# Side-chain swaps in a minibinder against UPF0102 protein AN908_16130

The target is UPF0102 protein AN908_16130 from Actinomycetes.

Target sequence: MTHSLSRSQIGSRGEELAADYLRQHEFTILDRNWRCRYGEIDIVVSRGELLVFVEVKTRTGEGFGTPAEAVTYTKLRRLRRLAGIWLAAQRGSWSSVRIDVIEVRLGGAAPEITHIHGVG

Starting binder sequence: MSLEIIDAVFGGTPEEKFQGLLKAVKVSKKMTKEERNAFLAEMEKEYPDKKEGLDFLRDVIAVLNQ

The predicted pose of the binder on its target:
């Protein structure tokens, strides 16, 4: 089974691990894999008055260096646009917003999760 | 028209813009469809060079008017 994981299955596993991590840190998941015509948001969560849009990045390698400043300014601009569209569609209300990245690294003895707060 | 929305959408640092996004959506939700359309038209006239802010505002208003 694990010998034949596709890129889609790797991404799905990473996202599920990120969702589990967020639940364990007392976030409530509001949406997953939300799509509109301009793109998609991986996970939307809240904790109290804080709303967080989460980008999940899944890797299977043991790369030296540079995983992590993963989200370019162009991608942050798109995520902000998508966040505005998501917020416009919701009935809920929150006091603050944030964009985070969760990096999930597979391929070691256990999954490694790095949660980067407030990337944009 | 709120200066807070204008500053959030058309000025400020990226962090200020994102917090202002929340405020802009809250204010826009309280408007009627006609008020939203008039506001967008005014912003397009006043700030024609602010493409990112106008794109954001158009997207939000399009969803709210549905």
């Amino acid at each position: 089974m694990t010998h034949s994981l596709s890129r889609s299955q790797i991404g799905s596993r990473g996202e599920e691990l990120a969702a589990d991590y967020l639940r364990q840190h007392e976030f409530t998941i509001l949406d997953r894999n939300w799509r509109c015509r301009y793109g998609e948001i991986d996970i939307v969560v809240s904790r109290g008055e804080l709303l967080v849009f989460v980008e999940v990045k899944t890797r299977t390698g043991e790369g030296f260096g540079t995983p992590a400043e993963a989200v370019t300014y162009t991608k942050l601009r798109r995520l902000r646009r998508l966040a505005g569209i998501w917020l416009a569609a919701q009935r809920g209300s929150w006091s603050s917003v944030r964009i985070d990245v969760i990096e999930v690294r597979l391929g070691g003895a256990a999954p490694e999760i790095t949660h980067i707060h407030g990337v944009g | 028209m709120s200066l807070e929305i204008i500053d959030a959408v058309f000025g400020g640092t990226p962090e200020e813009k994102f917090q202002g996004l929340l405020k802009a959506v809250k204010v826009s939700k309280k408007m009627t469809k006609e008020e939203r359309n008039a506001f967008l038209a005014e912003m397009e006239k006043e700030y024609p060079d602010k493409k990112e802010g106008l794109d954001f505002l158009r997207d939000v208003i399009a969803v709210l008017n549905q």

Nothing here is measured in a lab: the structures are computed, and each effect is judged by how a model rates the predicted interface.

## Variant 1

Q: What do D59N and L64N, both in helix 4, do to the starting binder?

A: They bring a large predicted loss. Binder D59 originally forms a salt bridge with target R81 and a hydrogen bond with target Y38, while binder L64 rests against target A88. The variant cannot be placed reliably, and neither swap can be blamed alone. The start remains the parent sequence, meaning the best design so far.

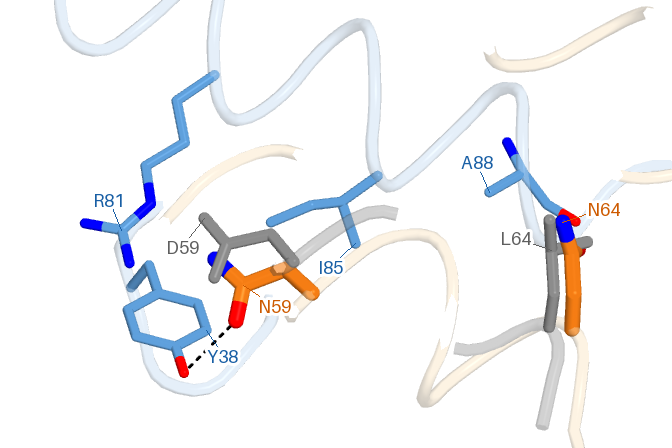
D59N and L64N near target Y38, R81, I85 and A88, with old side chains gray, new ones orange and target residues blue. Dashes in these pictures mark polar contacts in a single prediction; the discussion ignores those that don't recur across predictions.

## Variant 2

Q: How does V25F, in helix 2, fare?

A: It ranks far worse. Binder V25 sits against target L87. The modelled arrangement becomes uncertain, so it is only an inference that a phenyl ring is too bulky beside this target helix.

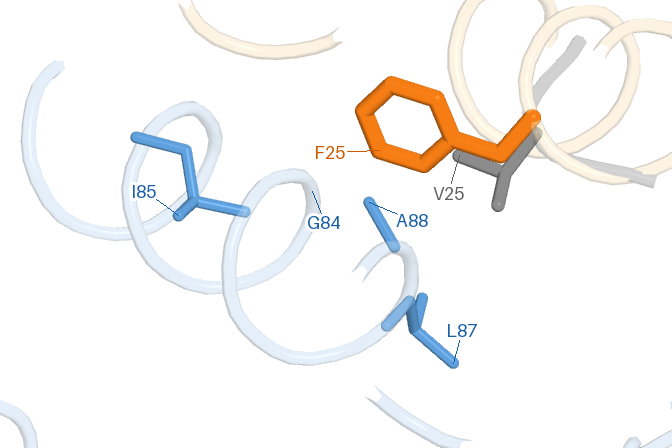
V25F beside target G84, I85, L87 and A88.

## Variant 3

Q: What follows from F18E in helix 2 with F56H in helix 4?

A: The ranking is about level, and the parent sequence stays. Binder F18 nestles among target F53, R80, A83, V97, R98 and I99, of which glutamate keeps only R80 and I99. Binder position 56 trades target G84 for R80 and R81, and binder E52 gains a salt bridge to target R80. Gains around helix 4 may offset the lost packing.

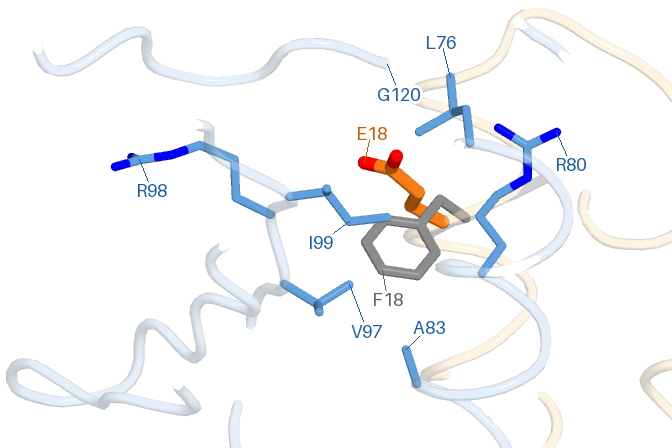
F18E among target residues including R80, A83, V97 and I99.

## Variant 4

Q: How do F18Q, L22Y, K29V and V63F perform together?

A: The variant is a poorer predicted binder. In the parent sequence, binder F18 and L22 cover the target strand around V97, binder K29 hydrogen-bonds to the backbone of target L87 and Q90, and binder V63 meets target A88 and A89. A valine side chain cannot make those bonds, but with four swaps and no dependable placement, the cause stays open.

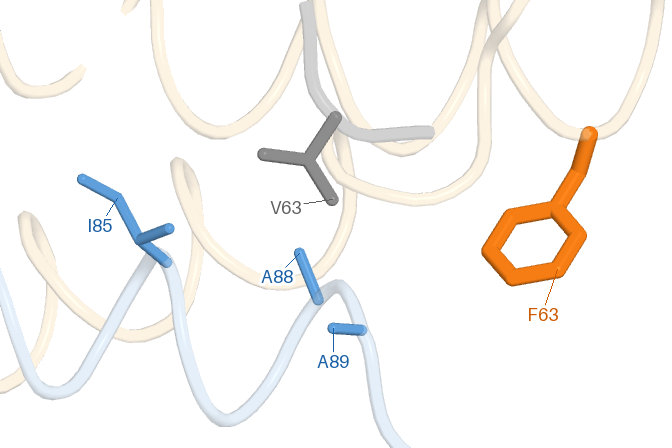
V63F near target I85, A88 and A89, with the variant overlaid on the parent's pose.

## Variant 5

Q: What is the effect of D59F alone?

A: The predicted effect is negative. Phenylalanine cannot reproduce the aspartate's polar links to target R81 and Y38, and apparently offers too little in exchange. Its own contacts are unclear because the model settles on no firm arrangement.

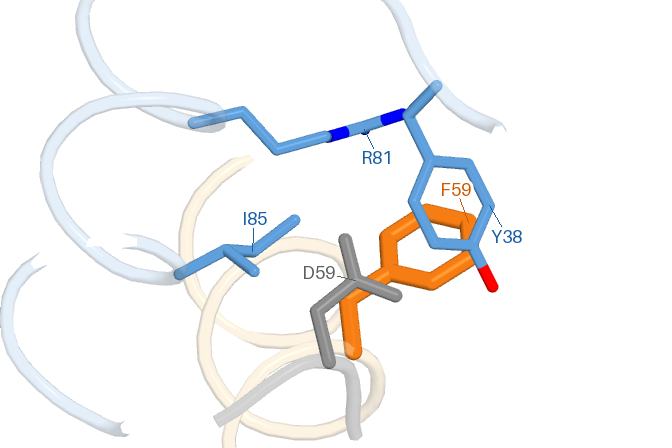
D59F beside target Y38, R81 and I85.

## Variant 6

Q: Where does F56N rank?

A: It ranks far better and becomes the parent sequence. The old ring lies against target G84, whereas asparagine only grazes target R81. Binder E52 gains a salt bridge with target R80 and binder Q19 reaches target S96, though binder D59 loses its hydrogen bond to target Y38. A smaller, polar residue may let helix 4 settle more comfortably beside the target's arginines.

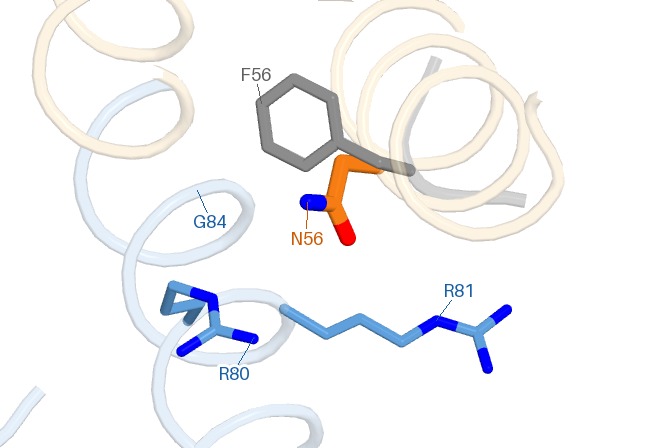
F56N facing target R80, R81 and G84.

## Variant 7

Q: What happens when K29Q and D59L are added?

A: The pair is expected to hurt. Binder Q29 keeps the backbone hydrogen bonds to target L87 and Q90 but no longer leans on A88. Binder L59 touches target Y38, R81 and I85, without the salt bridge. Binder F18 also loses target F53 and R98. Losing either charged side chain could contribute.

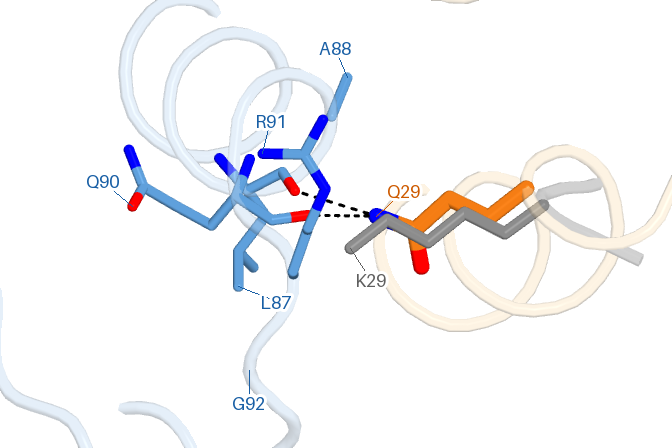
K29Q near target L87, A88, Q90, R91 and G92.

## Variant 8

Q: How does D59Y compare with the parent sequence?

A: It is a poorer predicted binder. Tyrosine lies against target Y38, R81 and I85 but gives up the salt bridge to R81, and binder F18 again loses target F53 and R98. The added packing seems not to repay these losses.

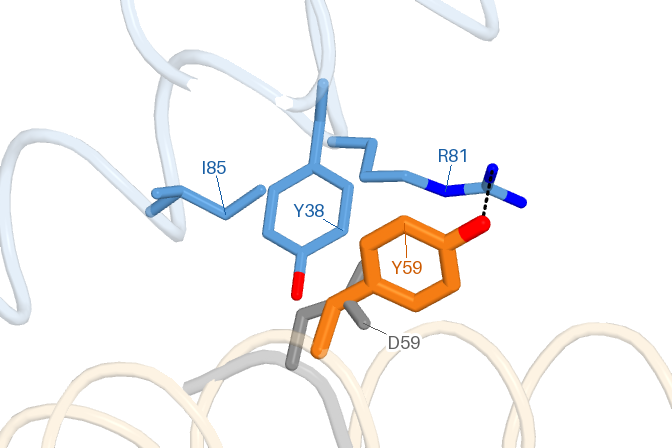
D59Y beside target Y38, R81 and I85.

## Variant 9

Q: What comes of L21T in helix 2 with K51S in helix 4?

A: The result is a predicted gain, and both swaps carry forward. Binder S51 hydrogen-bonds to target R77, which lysine only brushed. Binder T21 skims target R80 and G84, where leucine rested on G84, and binder K17 now meets target R80. Removing a positive charge near an arginine plausibly helps, but neither swap is tested alone.

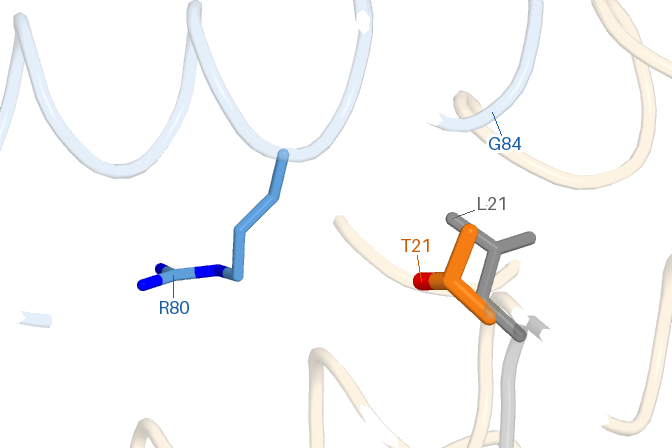
L21T near target R80 and G84.

## Variant 10

Q: What do Q19R and L22F, both in helix 2, do?

A: The predicted effect is neutral, and neither is kept. Binder F22 touches target L87, S95, S96 and V97, just as leucine does. Binder R19 loses the glutamine's hydrogen bond to the backbone of target V97, and binder K26 loses its bond to that of target W94. The contacts do not explain why this costs so little.

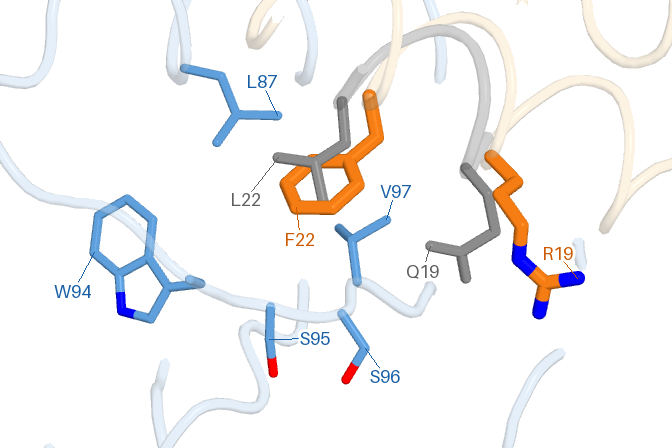
L22F and Q19R near target L87, W94, S95, S96 and V97.

## Variant 11

Q: How does L22V fare?

A: It is a better predicted binder and becomes the parent sequence. Of the leucine's target partners, valine keeps only V97, while binder V25 gains contact with target G84. Perhaps the shorter side chain lets helix 2 sit closer to the target helix.

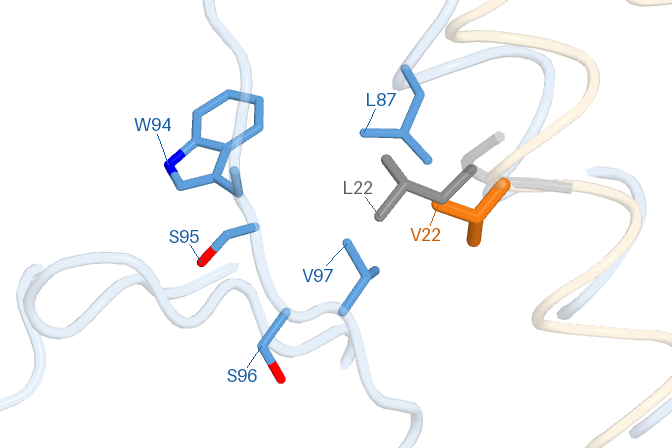
L22V near target L87, W94, S95, S96 and V97.

## Variant 12

Q: What is the combined effect of P14E, E15T, F18D and D59M?

A: It is a large predicted loss, with no trustworthy placement of the binder. In the parent sequence, binder P14 and, faintly, E15 touch target G120. The swaps also remove the binder's F18 ring and the charge that pairs with target R81. Both are plausible costs, but they cannot be separated here.

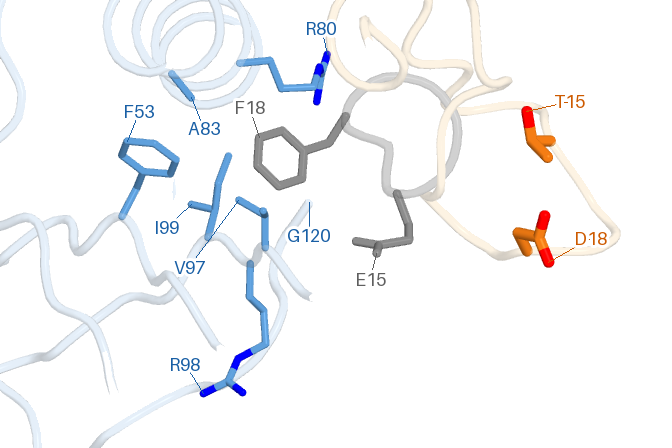
F18D and E15T, overlaid on the parent's pose, near target residues including F53, R80, I99 and G120.

## Variant 13

Q: Where does F18H rank on its own?

A: It ranks far worse. Histidine holds on to target R80 and I99 but loses F53, A83, V97 and R98. This isolated swap suggests that the largely nonpolar pocket prefers a larger, more hydrophobic ring, and that F56H may have masked a cost of F18E in variant 3.

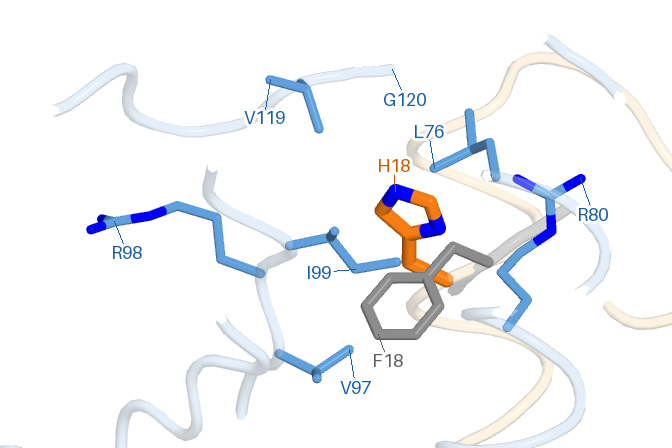
F18H among target residues including R80, V97, R98 and I99.

## Variant 14

Q: What does K29G do?

A: It is expected to hurt greatly. Glycine has no side chain to hydrogen-bond with the backbone of target L87 and Q90 or to lie against A88. Lysine probably anchors the binder at the end of this target helix, and glycine may also loosen the binder's own helix.

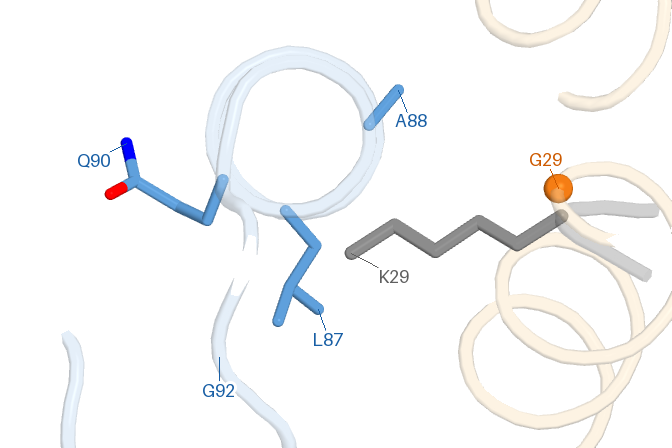
K29G near target L87, A88, Q90 and G92.

## Variant 15

Q: How do F18L and V60R perform together?

A: The predicted effect is strongly negative. Binder L18 retains target R80, V97, R98 and I99 but misses F53 and A83. Binder R60 touches target G84 as valine does, while bringing bulk and positive charge to an arginine-rich helix. Either change could be responsible.

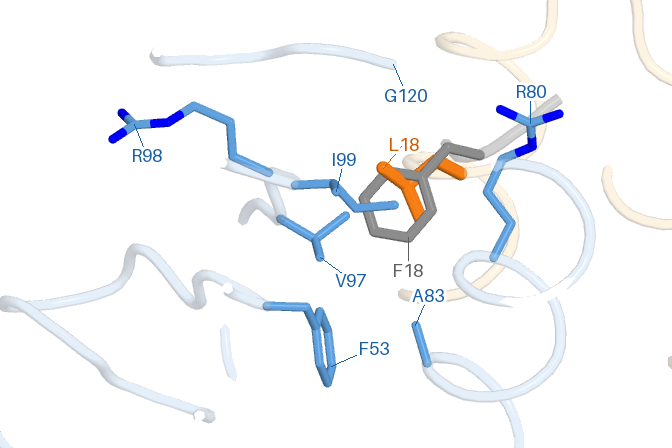
F18L among target residues including F53, R80, A83 and I99.

## Variant 16

Q: What follows from E15F and K17R, early in helix 2?

A: The variant is a far poorer predicted binder. Binder F15 meets target G120 more fully than glutamate does, but binder R17 drops the lysine's contact with target R80. Binder P14, V25 and N56 lose their packing against target G120, G84 and R81, respectively. The binder may shift in a way that a new salt bridge from its D55 to target R77 cannot offset.

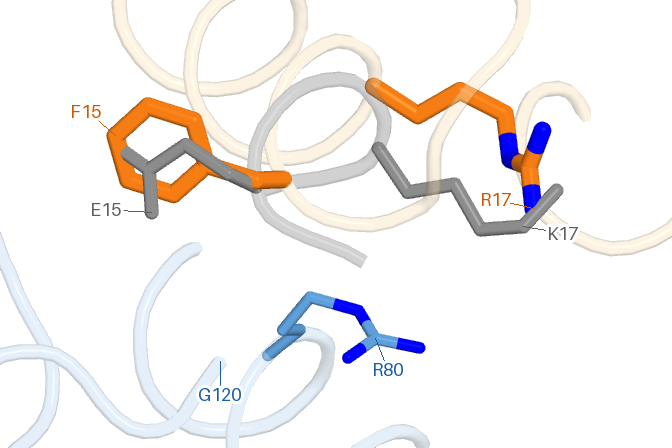
E15F and K17R near target R80 and G120.

## Variant 17

Q: What is the effect of F18S with E52D?

A: They produce a large predicted loss. Binder S18 hydrogen-bonds to the backbone of target G120 but gives up the ring's packing. Binder D52 forms its salt bridge with target R77 instead of R80 and hydrogen-bonds to target Y73. Given variant 13, the vacated pocket is the likelier cause, though E52D may contribute.

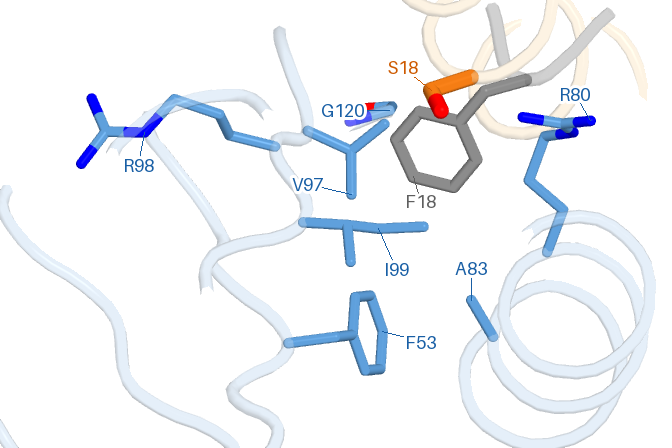
F18S among target residues including F53, R80, I99 and G120.

## Variant 18

Q: How do L3K, G11L, T21L and D59W fare together?

A: The variant ranks better, and all four swaps are kept. Binder W59 loses the salt bridge but spreads across target R37, Y38, R81 and I85, while binder N56 gains a hydrogen bond to R81. Binder L21 again rests on target G84. Positions 3 and 11, in binder helix 1, make no lasting target contact before or after. Tryptophan may cover enough surface to repay the lost charge where phenylalanine and tyrosine do not, but no variant isolates it.

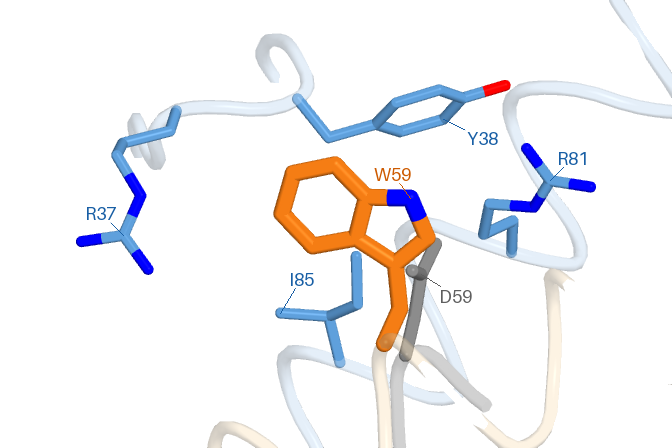
D59W beside target R37, Y38, R81 and I85.

## The best design

Variant 18 is the best overall and a far better predicted binder than the start. It carries L3K, G11L, L22V, K51S, F56N and D59W, with position 21 back at leucine.

Final sequence: MSKEIIDAVFLGTPEEKFQGLVKAVKVSKKMTKEERNAFLAEMEKEYPDKSEGLDNLRWVIAVLNQ

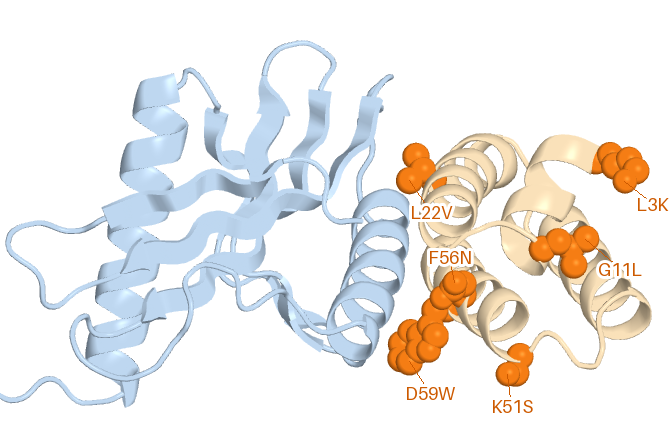
The final complex, with the target pale blue, the binder pale orange and side chains that differ from the start as orange spheres.

## What this target wants

The predictions favor an interface carried by binder helices 2 and 4. On helix 2, they favor phenylalanine at 18 for the pocket around target A83, V97 and I99, and lysine at 29 for the backbone of target L87 and Q90. Compact valines suit binder positions 22 and 25.

On helix 4, they favor a small polar asparagine over phenylalanine at 56, near target R81. Serine at binder 51 and tryptophan at 59 appear in improved designs, though only alongside other swaps. Otherwise, position 59 does best as an aspartate paired with target R81.

The predictions argue against histidine at binder 18, phenylalanine at 25, glycine at 29, and phenylalanine or tyrosine at 59. Other replacements for F18, and arginine at 60, also look risky, but that evidence comes only from combined swaps.